Nanobody variants against a Sphingomonadaceae DUF3617 family protein

A binding site built from β-strands presents polar, charged and aliphatic side chains side by side. A binder has to cover the nonpolar surface while giving the neighbouring polar groups partners to replace the water it displaces. This is the problem posed by the target here, a DUF3617 family protein from Sphingomonadaceae, and the binder is a 117-residue nanobody. Nothing has been tested at the bench: all structures and effects on binding are computed predictions.

Target sequence, possibly one domain of the protein: MMTTRLARLLLCAPIGLASLAAAQPAAAPAVPALAALEGGEWTLRIAGEEGTRRMCLGDRMALLQVQHAGIACSRHIVANDPKTVTVHYSCPGAGNGLTTVRVETPRLVQIDTQGIRNGAPFADTFEGRHTGSCTAAH

Starting nanobody sequence: EVQLVESGGGLVQPGGSLTLSCAASGFFFGSLHTAWYRQAPGKKRELVAFIVSNGYTGYMDSVKGRFTISRDNAKNSVYLQMNSLRAEDTAVYYCAAFDKPTFRRSWGQGTLVTVSS

This is the structural model for those sequences.
Amino acid sequence: MMTTRLARLLLCAPIGLASLAAAQPAAAPAVPALAALEGGEWTLRIAGEEGTRRMCLGDRMALLQVQHAGIACSRHIVANDPKTVTVHYSCPGAGNGLTTVRVETPRLVQIDTQGIRNGAPFADTFEGRHTGSCTAAH
Amino acid sequence: EVQLVESGGGLVQPGGSLTLSCAASGFFFGSLHTAWYRQAPGKKRELVAFIVSNGYTGYMDSVKGRFTISRDNAKNSVYLQMNSLRAEDTAVYYCAAFDKPTFRRSWGQGTLVTVSS
Repeated sequence: MMTTRLARLLLCAPIGLASLAAAQPAAAPAVPALAALEGGEWTLRIAGEEGTRRMCLGDRMALLQVQHAGIACSRHIVANDPKTVTVHYSCPGAGNGLTTVRVETPRLVQIDTQGIRNGAPFADTFEGRHTGSCTAAH
Repeated sequence: EVQLVESGGGLVQPGGSLTLSCAASGFFFGSLHTAWYRQAPGKKRELVAFIVSNGYTGYMDSVKGRFTISRDNAKNSVYLQMNSLRAEDTAVYYCAAFDKPTFRRSWGQGTLVTVSS
């Protein structure tokens, strides 16, 4: 009669949470050219045409996808200069665009954008101007 | 004045290949974003492929894997290699250039590609 005791090694040592992820230093703005722009109401005018489009600019990155407004899209920064940015953006199911923004002043931009919106091509150049506050007009 | 001259269009059978060329003059080629567009009869002009001055490329979905855009800075030229051509690729193909410093877009006169069985 030899009873071999199976020692069940329960290694349930609570490994103390090696607690704190090191804080990363604050990153520079992803697109410095757009960071200088004033927020508020902006008016876009198509070059050589009389029509305008108004928008409320909170997130300055919205200028990169004016033809796909309000759609969550992935972005690739193609060129990122102090006063000019070029981005290729893609919106699955809704198209894509290649946009260049040149910042003339914090209140004035030039926008060139081309691509596909809902199966239809676009190629437009806008002048954008800060024109006021984002309020419902009276 | 920016000038763009396309060449290399022609008649080809389905499954065939063509290389389009675009020679640019009248400005600094290194500042250009260049693209190929096409316009089929009765349709709007559409973006096919683009290449940015730093070499980044993009394609419309229907040509990805079949077409390749490239540039040769020494020759001030942009190319579109078109493989596995289909009847729906029949169009006039246009070279376009966007010059960042002047914020101007220029177009070539186009070259006809016909894919016919």

Numbering runs sequentially along each chain and follows no antibody scheme. In the starting model, the nanobody's CDR2 loop lies against target His76, Val78, His88 and Leu98, CDR3 covers the area around target Thr100, Arg102 and Asp112, and the framework reaches target Gln114 and Pro121. All mutations are in the binder. Each variant is compared with the parent sequence, meaning the best design up to that point.

1. Arg105Lys replaces a CDR3 arginine that forms a salt bridge with target Asp112 and a hydrogen bond with target Gln114. The mutation is predicted to impair binding severely, and the nanobody can no longer be placed reliably. Lysine keeps the charge, so in this sequence the broader guanidinium group may be needed to engage both partners.

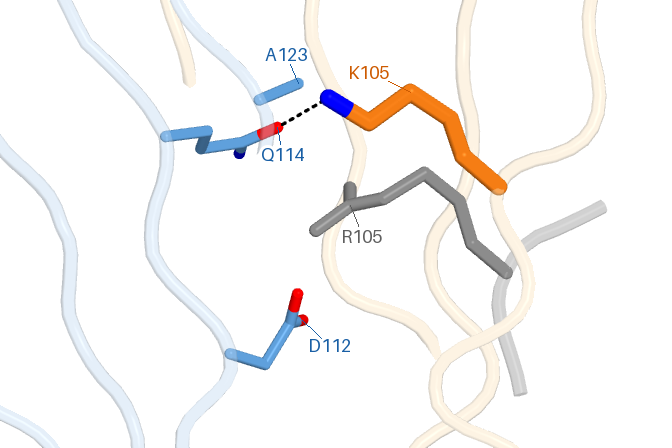
Arg105Lys is shown with the old side chain in gray, the new one in orange, and target Asp112, Gln114 and Ala123 in blue. These views use one predicted model apiece and draw its polar contacts as dashes; the text follows the consensus of the predictions, so the two can differ.

2. Ser31Ile+Pro101Asp changes a CDR1 serine with no lasting target contact and a CDR3 proline whose backbone hydrogen-bonds to target Arg102. Binding is predicted to improve greatly, and this variant becomes the parent sequence. Ile31 stays off the interface, Asp101 keeps the backbone bond, and binder His33 now rests against target Leu98. A carboxylate near the arginine, or a loop freed from proline's constraint, could help, but neither mutation is tested alone.

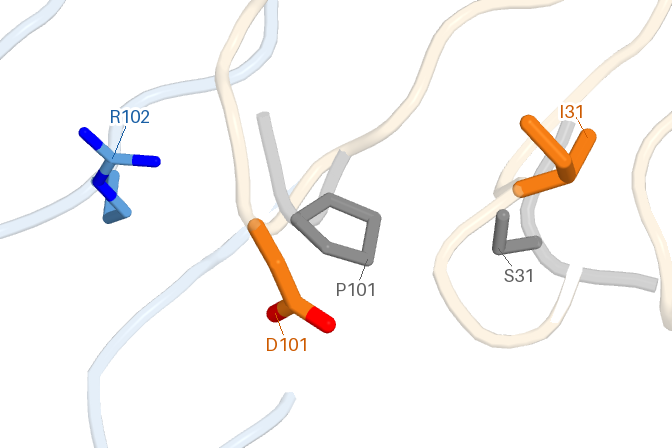
Pro101Asp and Ser31Ile are shown with target Arg102.

3. Phe28Ile alters a CDR1 residue that makes no persistent contact with the target. It is predicted to impair binding and is not retained. Isoleucine makes no such contact either, so the interface offers no explanation.

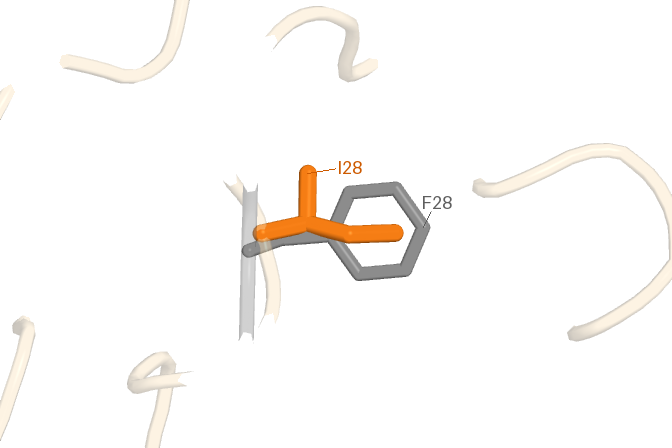
Phe28Ile is shown, with no target residue near enough to draw.

4. His33Ile+Lys100Tyr+Phe103Asn changes three interface residues. His33 touches target Leu98, the Lys100 backbone bonds to target Arg102, and Phe103 lies across target Thr100, Arg102, Gln110, Ile111, Asp112 and Thr125. Together the mutations are predicted to impair binding greatly, leaving no dependable model of the complex. Exchanging the broad phenyl ring for a small amide is a plausible cause, although the other changes may contribute.

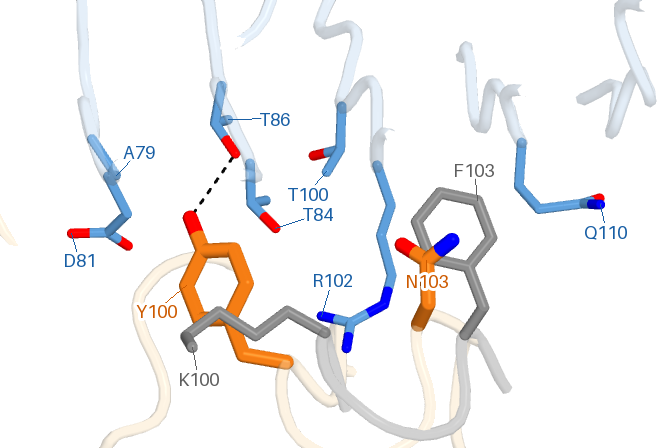
Phe103Asn and Lys100Tyr appear with target residues including Thr86, Thr100, Arg102 and Gln110.

5. His33Tyr enlarges the CDR1 ring that lies against target Leu98. This is predicted to improve binding, and the variant becomes the parent sequence. Tyr33 keeps the leucine contact and adds a hydrogen bond to target Gln114, while binder Arg105 loses its own bond to that residue. In the framework, Tyr37 gains packing against target Gln114 and Leu47 against target Leu98. Tyrosine probably suits this spot because its ring covers a nonpolar side chain while its hydroxyl reaches a polar one.

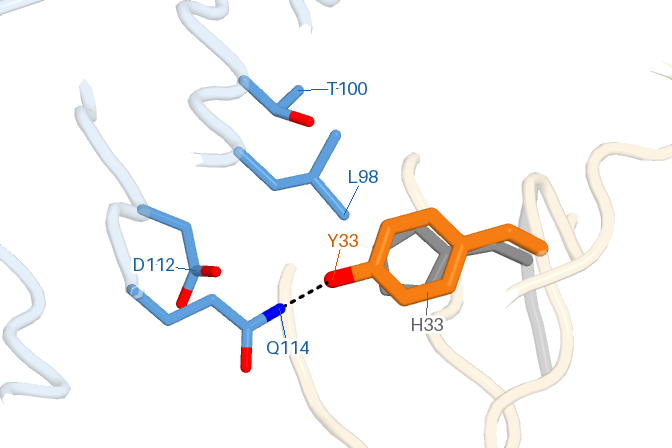
His33Tyr is shown beside target Leu98, Thr100, Asp112 and Gln114.

6. Phe103Glu puts a carboxylate in place of the ring that covers the target patch around Thr100, Arg102 and Asp112. The change is predicted to impair binding strongly, and no trustworthy bound arrangement emerges. Glutamate probably sacrifices flat packing surface and brings a negative charge close to target Asp112.

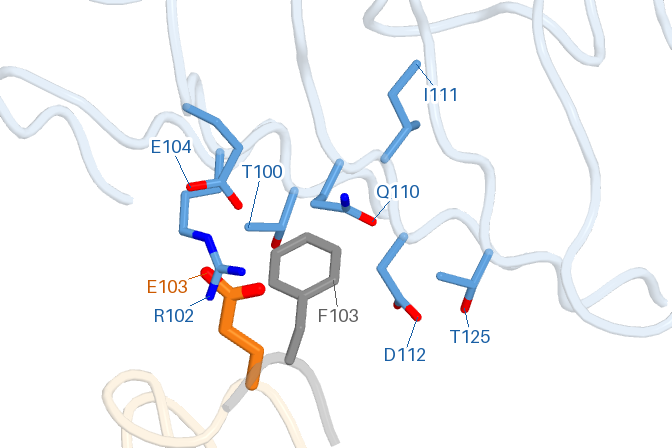
Phe103Glu is overlaid on the parent's pose, among target residues including Arg102, Glu104 and Asp112.

7. Gly58Ser+Phe103Asp changes a CDR2 glycine that only grazes target His88, along with the same phenylalanine over target Arg102 and Asp112. The pair is predicted to impair binding severely, and the nanobody's position becomes uncertain. By analogy with variant 6, the acid at position 103 is the likelier cause, while the effect of the serine is unknown.

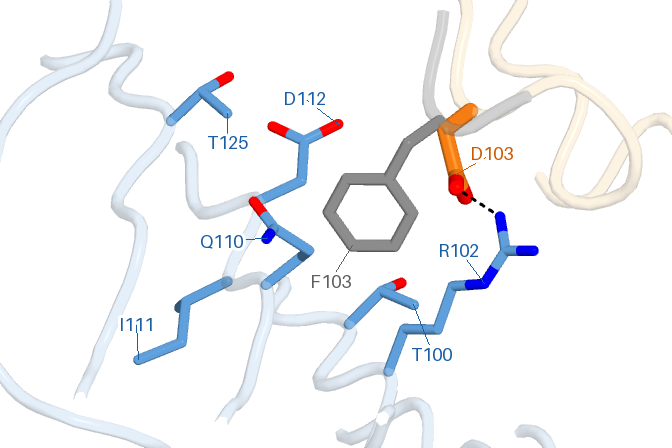
Phe103Asp is shown with target Thr100, Arg102, Gln110, Ile111, Asp112 and Thr125.

8. Phe50Leu replaces a CDR2 ring that sits against target His88 and Leu98. Although leucine is also hydrophobic, it is predicted to impair binding greatly, with no well-defined complex. The smaller, branched side chain may be unable to span both target residues as a flat ring does.

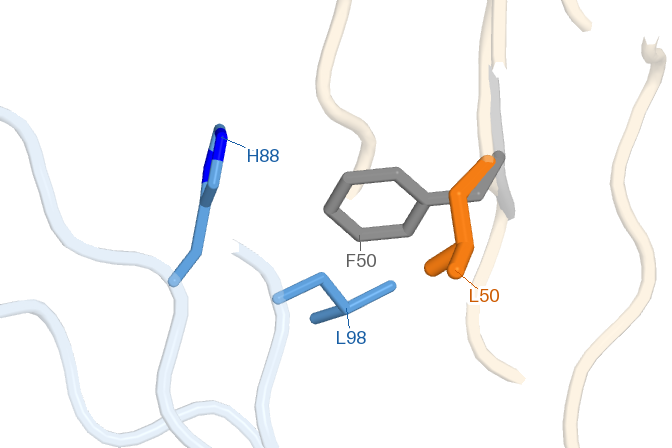
Phe50Leu is overlaid on the parent's pose beside target His88 and Leu98.

9. Phe103Asp, now alone, replaces the ring lying across target Thr100, Arg102, Asp112 and their neighbours. It is predicted to impair binding severely, and the binding mode is again unresolved. This mutation is therefore enough to produce a loss like that of variant 7, probably through lost packing and a poorly accommodated charge.

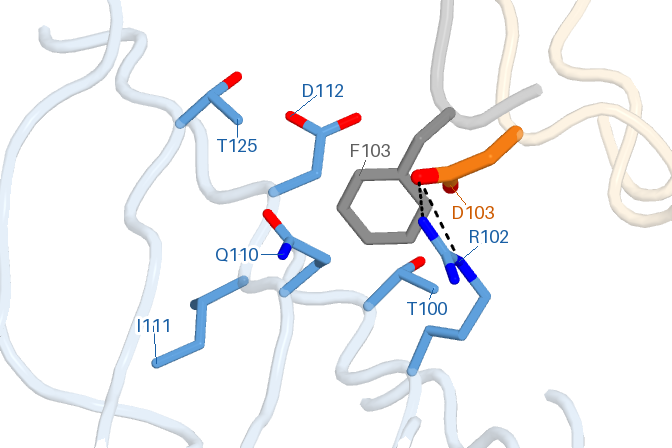
Phe103Asp appears amid target residues including Thr100, Arg102 and Asp112.

10. Tyr56Arg+Phe103Met changes that same CDR3 ring and a CDR2 tyrosine, which contacts target His76, Val78 and His88 and hydrogen-bonds to the last. The combination is predicted to impair binding greatly, and no new contacts can be assigned with confidence. Flexible chains may substitute poorly for rigid rings, but methionine cannot be judged separately from arginine here.

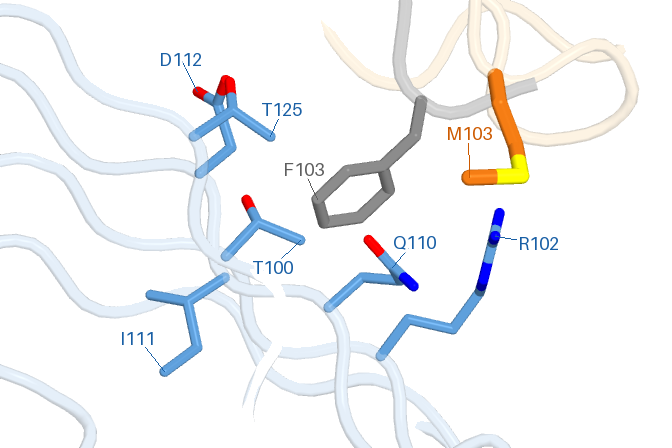
Phe103Met is overlaid on the parent's pose near target Thr100, Arg102, Gln110 and Asp112.

11. Phe28Ile+Val52Leu+Arg105Lys changes the noncontacting Phe28, a CDR2 valine resting on target Val78, and the arginine paired with target Asp112. Binding is predicted to improve, and all three mutations pass into the parent sequence. Leu52 stays on target Val78, while Lys105 keeps the salt bridge and hydrogen-bonds to target Gln114. Binder Tyr33 gains a hydrogen bond to target Asp112, whereas binder Leu32, Tyr37 and Leu47 lose packing against target Thr86, Gln114 and Leu98, respectively. Phe28Ile and Arg105Lys are each unfavourable alone in earlier parents. Leucine may compensate by fitting better, or the intervening changes, particularly Tyr33, may make lysine acceptable; this variant cannot distinguish the two.

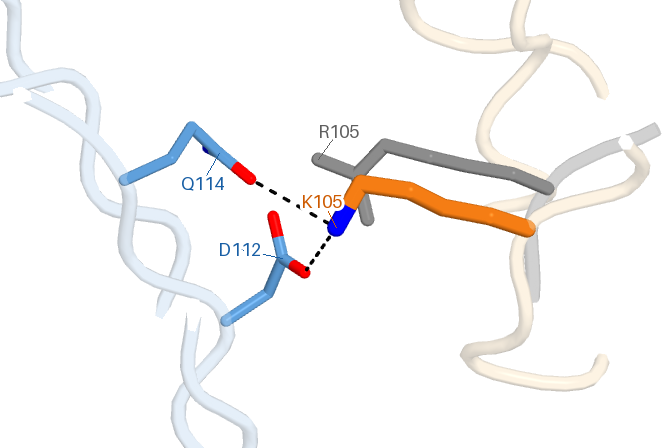
Arg105Lys is shown with target Asp112 and Gln114.

12. Phe29Ser+Lys100Pro+Arg104Lys changes two residues without lasting target contacts, Phe29 and Arg104, and the lysine whose backbone bonds to target Arg102. The variant is predicted to impair binding and is set aside. Pro100 keeps the backbone bond and the other two positions remain off the interface, so the contacts do not account for the result. Altered loop shape is one possibility.

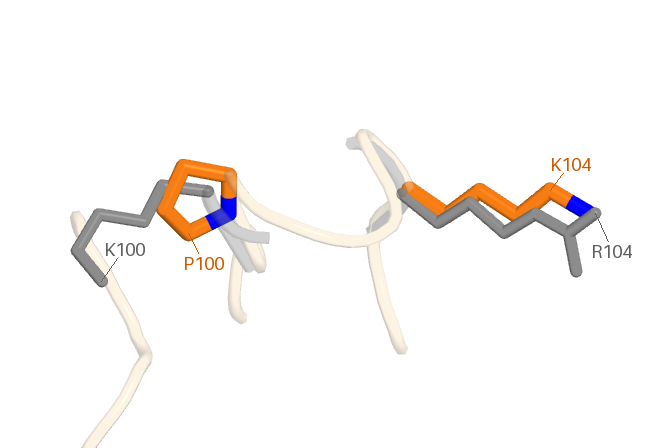
Lys100Pro and Arg104Lys are shown, with no target residue within drawing range.

13. Gly58Leu+Phe98Tyr+Phe103Gly changes the glycine at the edge of target His88, a CDR3 ring against target Thr100 and Asp112, and the adjacent ring reaching target Arg102 and Thr125. These mutations are predicted to impair binding strongly. Leu58 now contacts target His88 and Leu98, and Tyr98 keeps the old contacts, but Gly103 only brushes target Arg102. Binder Phe50 and Tyr56 both lose their hold on target His88. The vacated space at position 103 and crowding by Leu58 could each contribute.

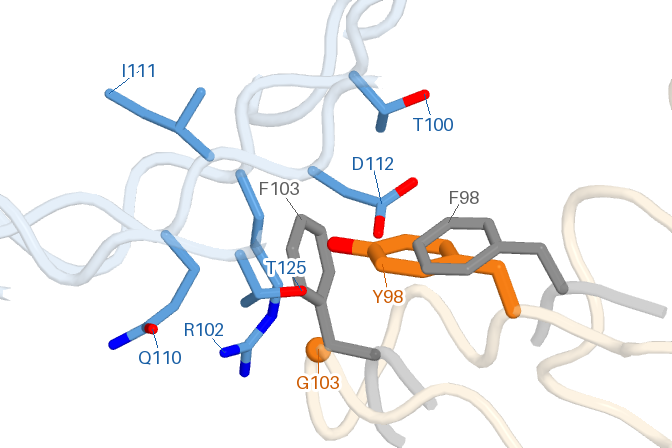
Phe103Gly and Phe98Tyr appear with target residues including Thr100, Arg102 and Asp112.

14. Asn54Ile+Lys100Gln replaces a CDR2 asparagine that hydrogen-bonds to the backbone of target Val78, and the lysine whose own backbone bonds to target Arg102. The pair is predicted to impair binding greatly. The nanobody shifts, leaving Ile54 in marginal contact with target His76 and Val78, while Gln100 bonds to target Asp81 and Thr86 and touches Thr84. Binder Leu32, Tyr33 and Leu52 gain packing, but Tyr56 leaves target Val78, and binder Asp101 and Lys105 lose their hydrogen bonds to target Arg102 and Gln114, respectively. The asparagine may help to keep the binder aligned through a bond that isoleucine's side chain cannot make, although Gln100 could also drive the shift.

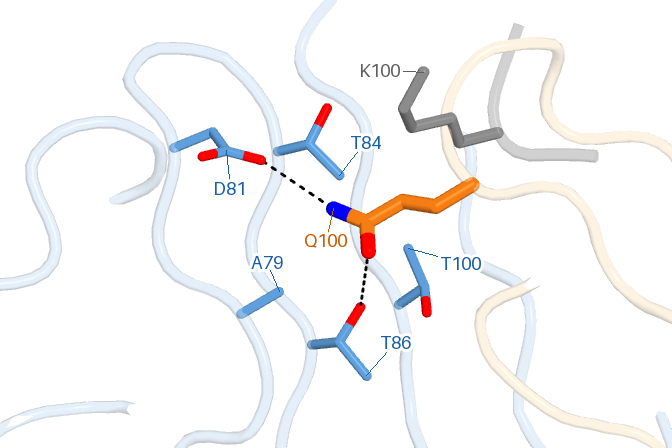
Lys100Gln is shown with target Ala79, Asp81, Thr84, Thr86 and Thr100.

15. Tyr56Ser+Lys105Asn replaces the tyrosine against target His76, Val78 and His88 and the lysine engaging target Asp112 and Gln114. This variant is predicted to impair binding severely and has no reliable bound orientation. Losing aromatic packing and a salt bridge together is the likely reason, with the share of each unknown.

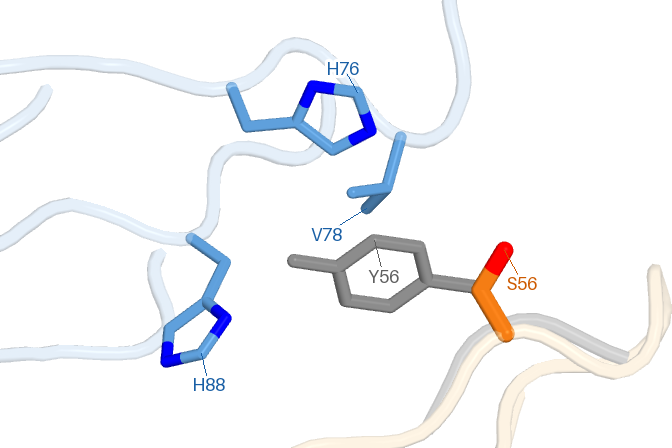
Tyr56Ser is overlaid on the parent's pose beside target His76, Val78 and His88.

16. Leu52Ile+Phe98Ala changes the leucine on target Val78 and the ring on target Thr100 and Asp112. A large impairment of binding is predicted. Ile52 still meets the valine, but Ala98 makes no lasting contact, and binder Lys100 loses its backbone bond to target Arg102. Removal of the ring is the more likely cause, since it may both cover the target and support CDR3.

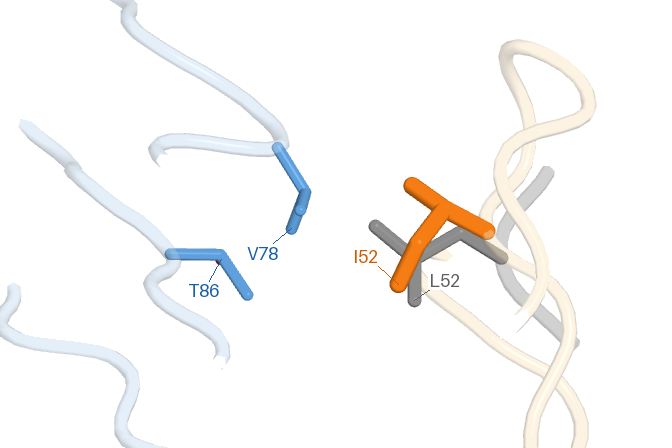
Leu52Ile is shown with target Val78 and Thr86.

17. Leu32Thr+Leu52Phe+Lys105Arg changes the leucines touching target Thr100 and Val78, respectively, and the lysine bonded to target Asp112 and Gln114. The set is predicted to impair binding greatly, and the complex cannot be modelled with confidence. Arginine serves at position 105 in earlier parents, which points tentatively to excess bulk at 52 or lost nonpolar contact at 32.

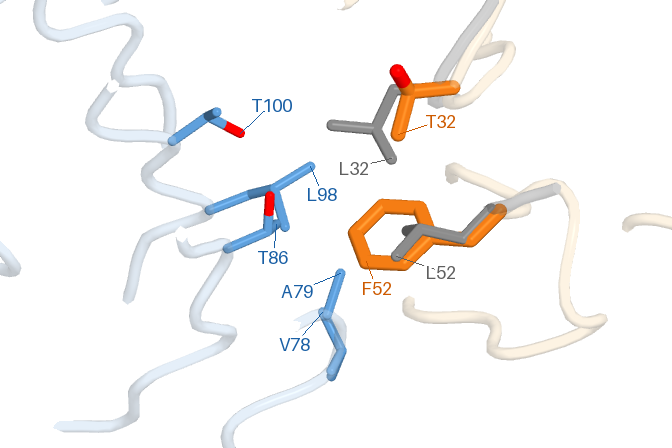
Leu52Phe and Leu32Thr are overlaid on the parent's pose near target Val78, Thr86, Leu98 and Thr100.

18. Tyr33Asn+Tyr56His+Phe103His changes an aromatic residue in each CDR. Tyr33 engages target Leu98, Asp112 and Gln114, Tyr56 the area around target His88, and Phe103 the patch around target Arg102. The mutations are predicted to impair binding severely, with no convincing placement on the target. The smaller, more polar side chains probably cover too little of the strands, although their effects are not separable.

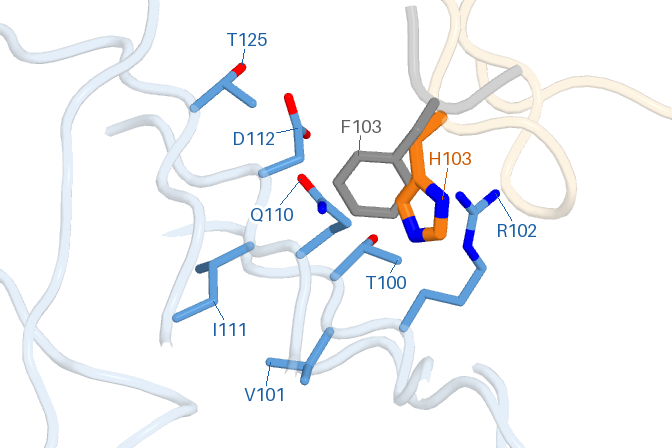
Phe103His is overlaid on the parent's pose among target residues including Thr100, Arg102 and Asp112.

The best design overall is variant 11, which is predicted to bind far better than the starting nanobody and has a confidently modelled interface. Relative to the start, it carries Phe28Ile+Ser31Ile+His33Tyr+Val52Leu+Pro101Asp+Arg105Lys.

Final nanobody sequence: EVQLVESGGGLVQPGGSLTLSCAASGFIFGILYTAWYRQAPGKKRELVAFILSNGYTGYMDSVKGRFTISRDNAKNSVYLQMNSLRAEDTAVYYCAAFDKDTFRKSWGQGTLVTVSS

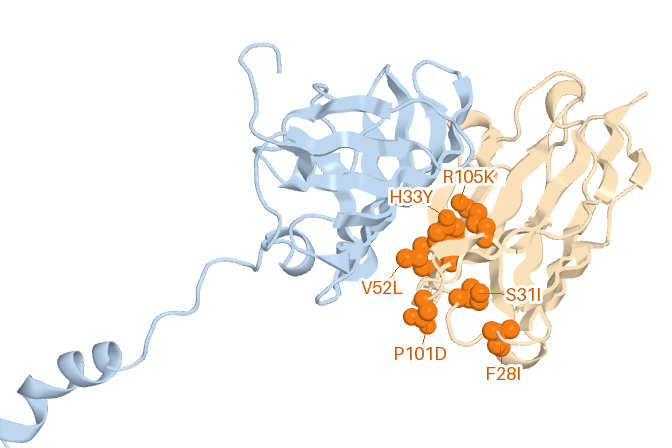
The whole final complex is shown with the target in pale blue, the binder in pale orange, and side chains that differ from the start as orange spheres.

For this target, the predictions favour aromatic side chains spread across the strands, with polar partners placed among them. Single mutations give the clearest support to three binder residues: Phe103 over the target patch around Thr100, Arg102 and Asp112; Phe50 against target His88 and Leu98; and Tyr33, which covers target Leu98 and hydrogen-bonds to target Asp112 and Gln114. Combined mutations suggest that binder Tyr56 and Phe98 should also keep their rings, with leucines at 32 and 52 and little bulk at 58.

Among polar contacts, the favoured designs place a cation at binder position 105 opposite target Asp112, although the choice of arginine or lysine appears to depend on the surrounding sequence. They also keep binder Asn54 bonded to the backbone of target Val78, and the CDR3 backbone at 100 and 101 bonded to target Arg102. The predictions argue against an acid at 103, leucine at 50 and, less directly, small or polar replacements for the other interface rings. Even loop residues that lie off the interface, such as binder position 28, cannot be assumed free to change.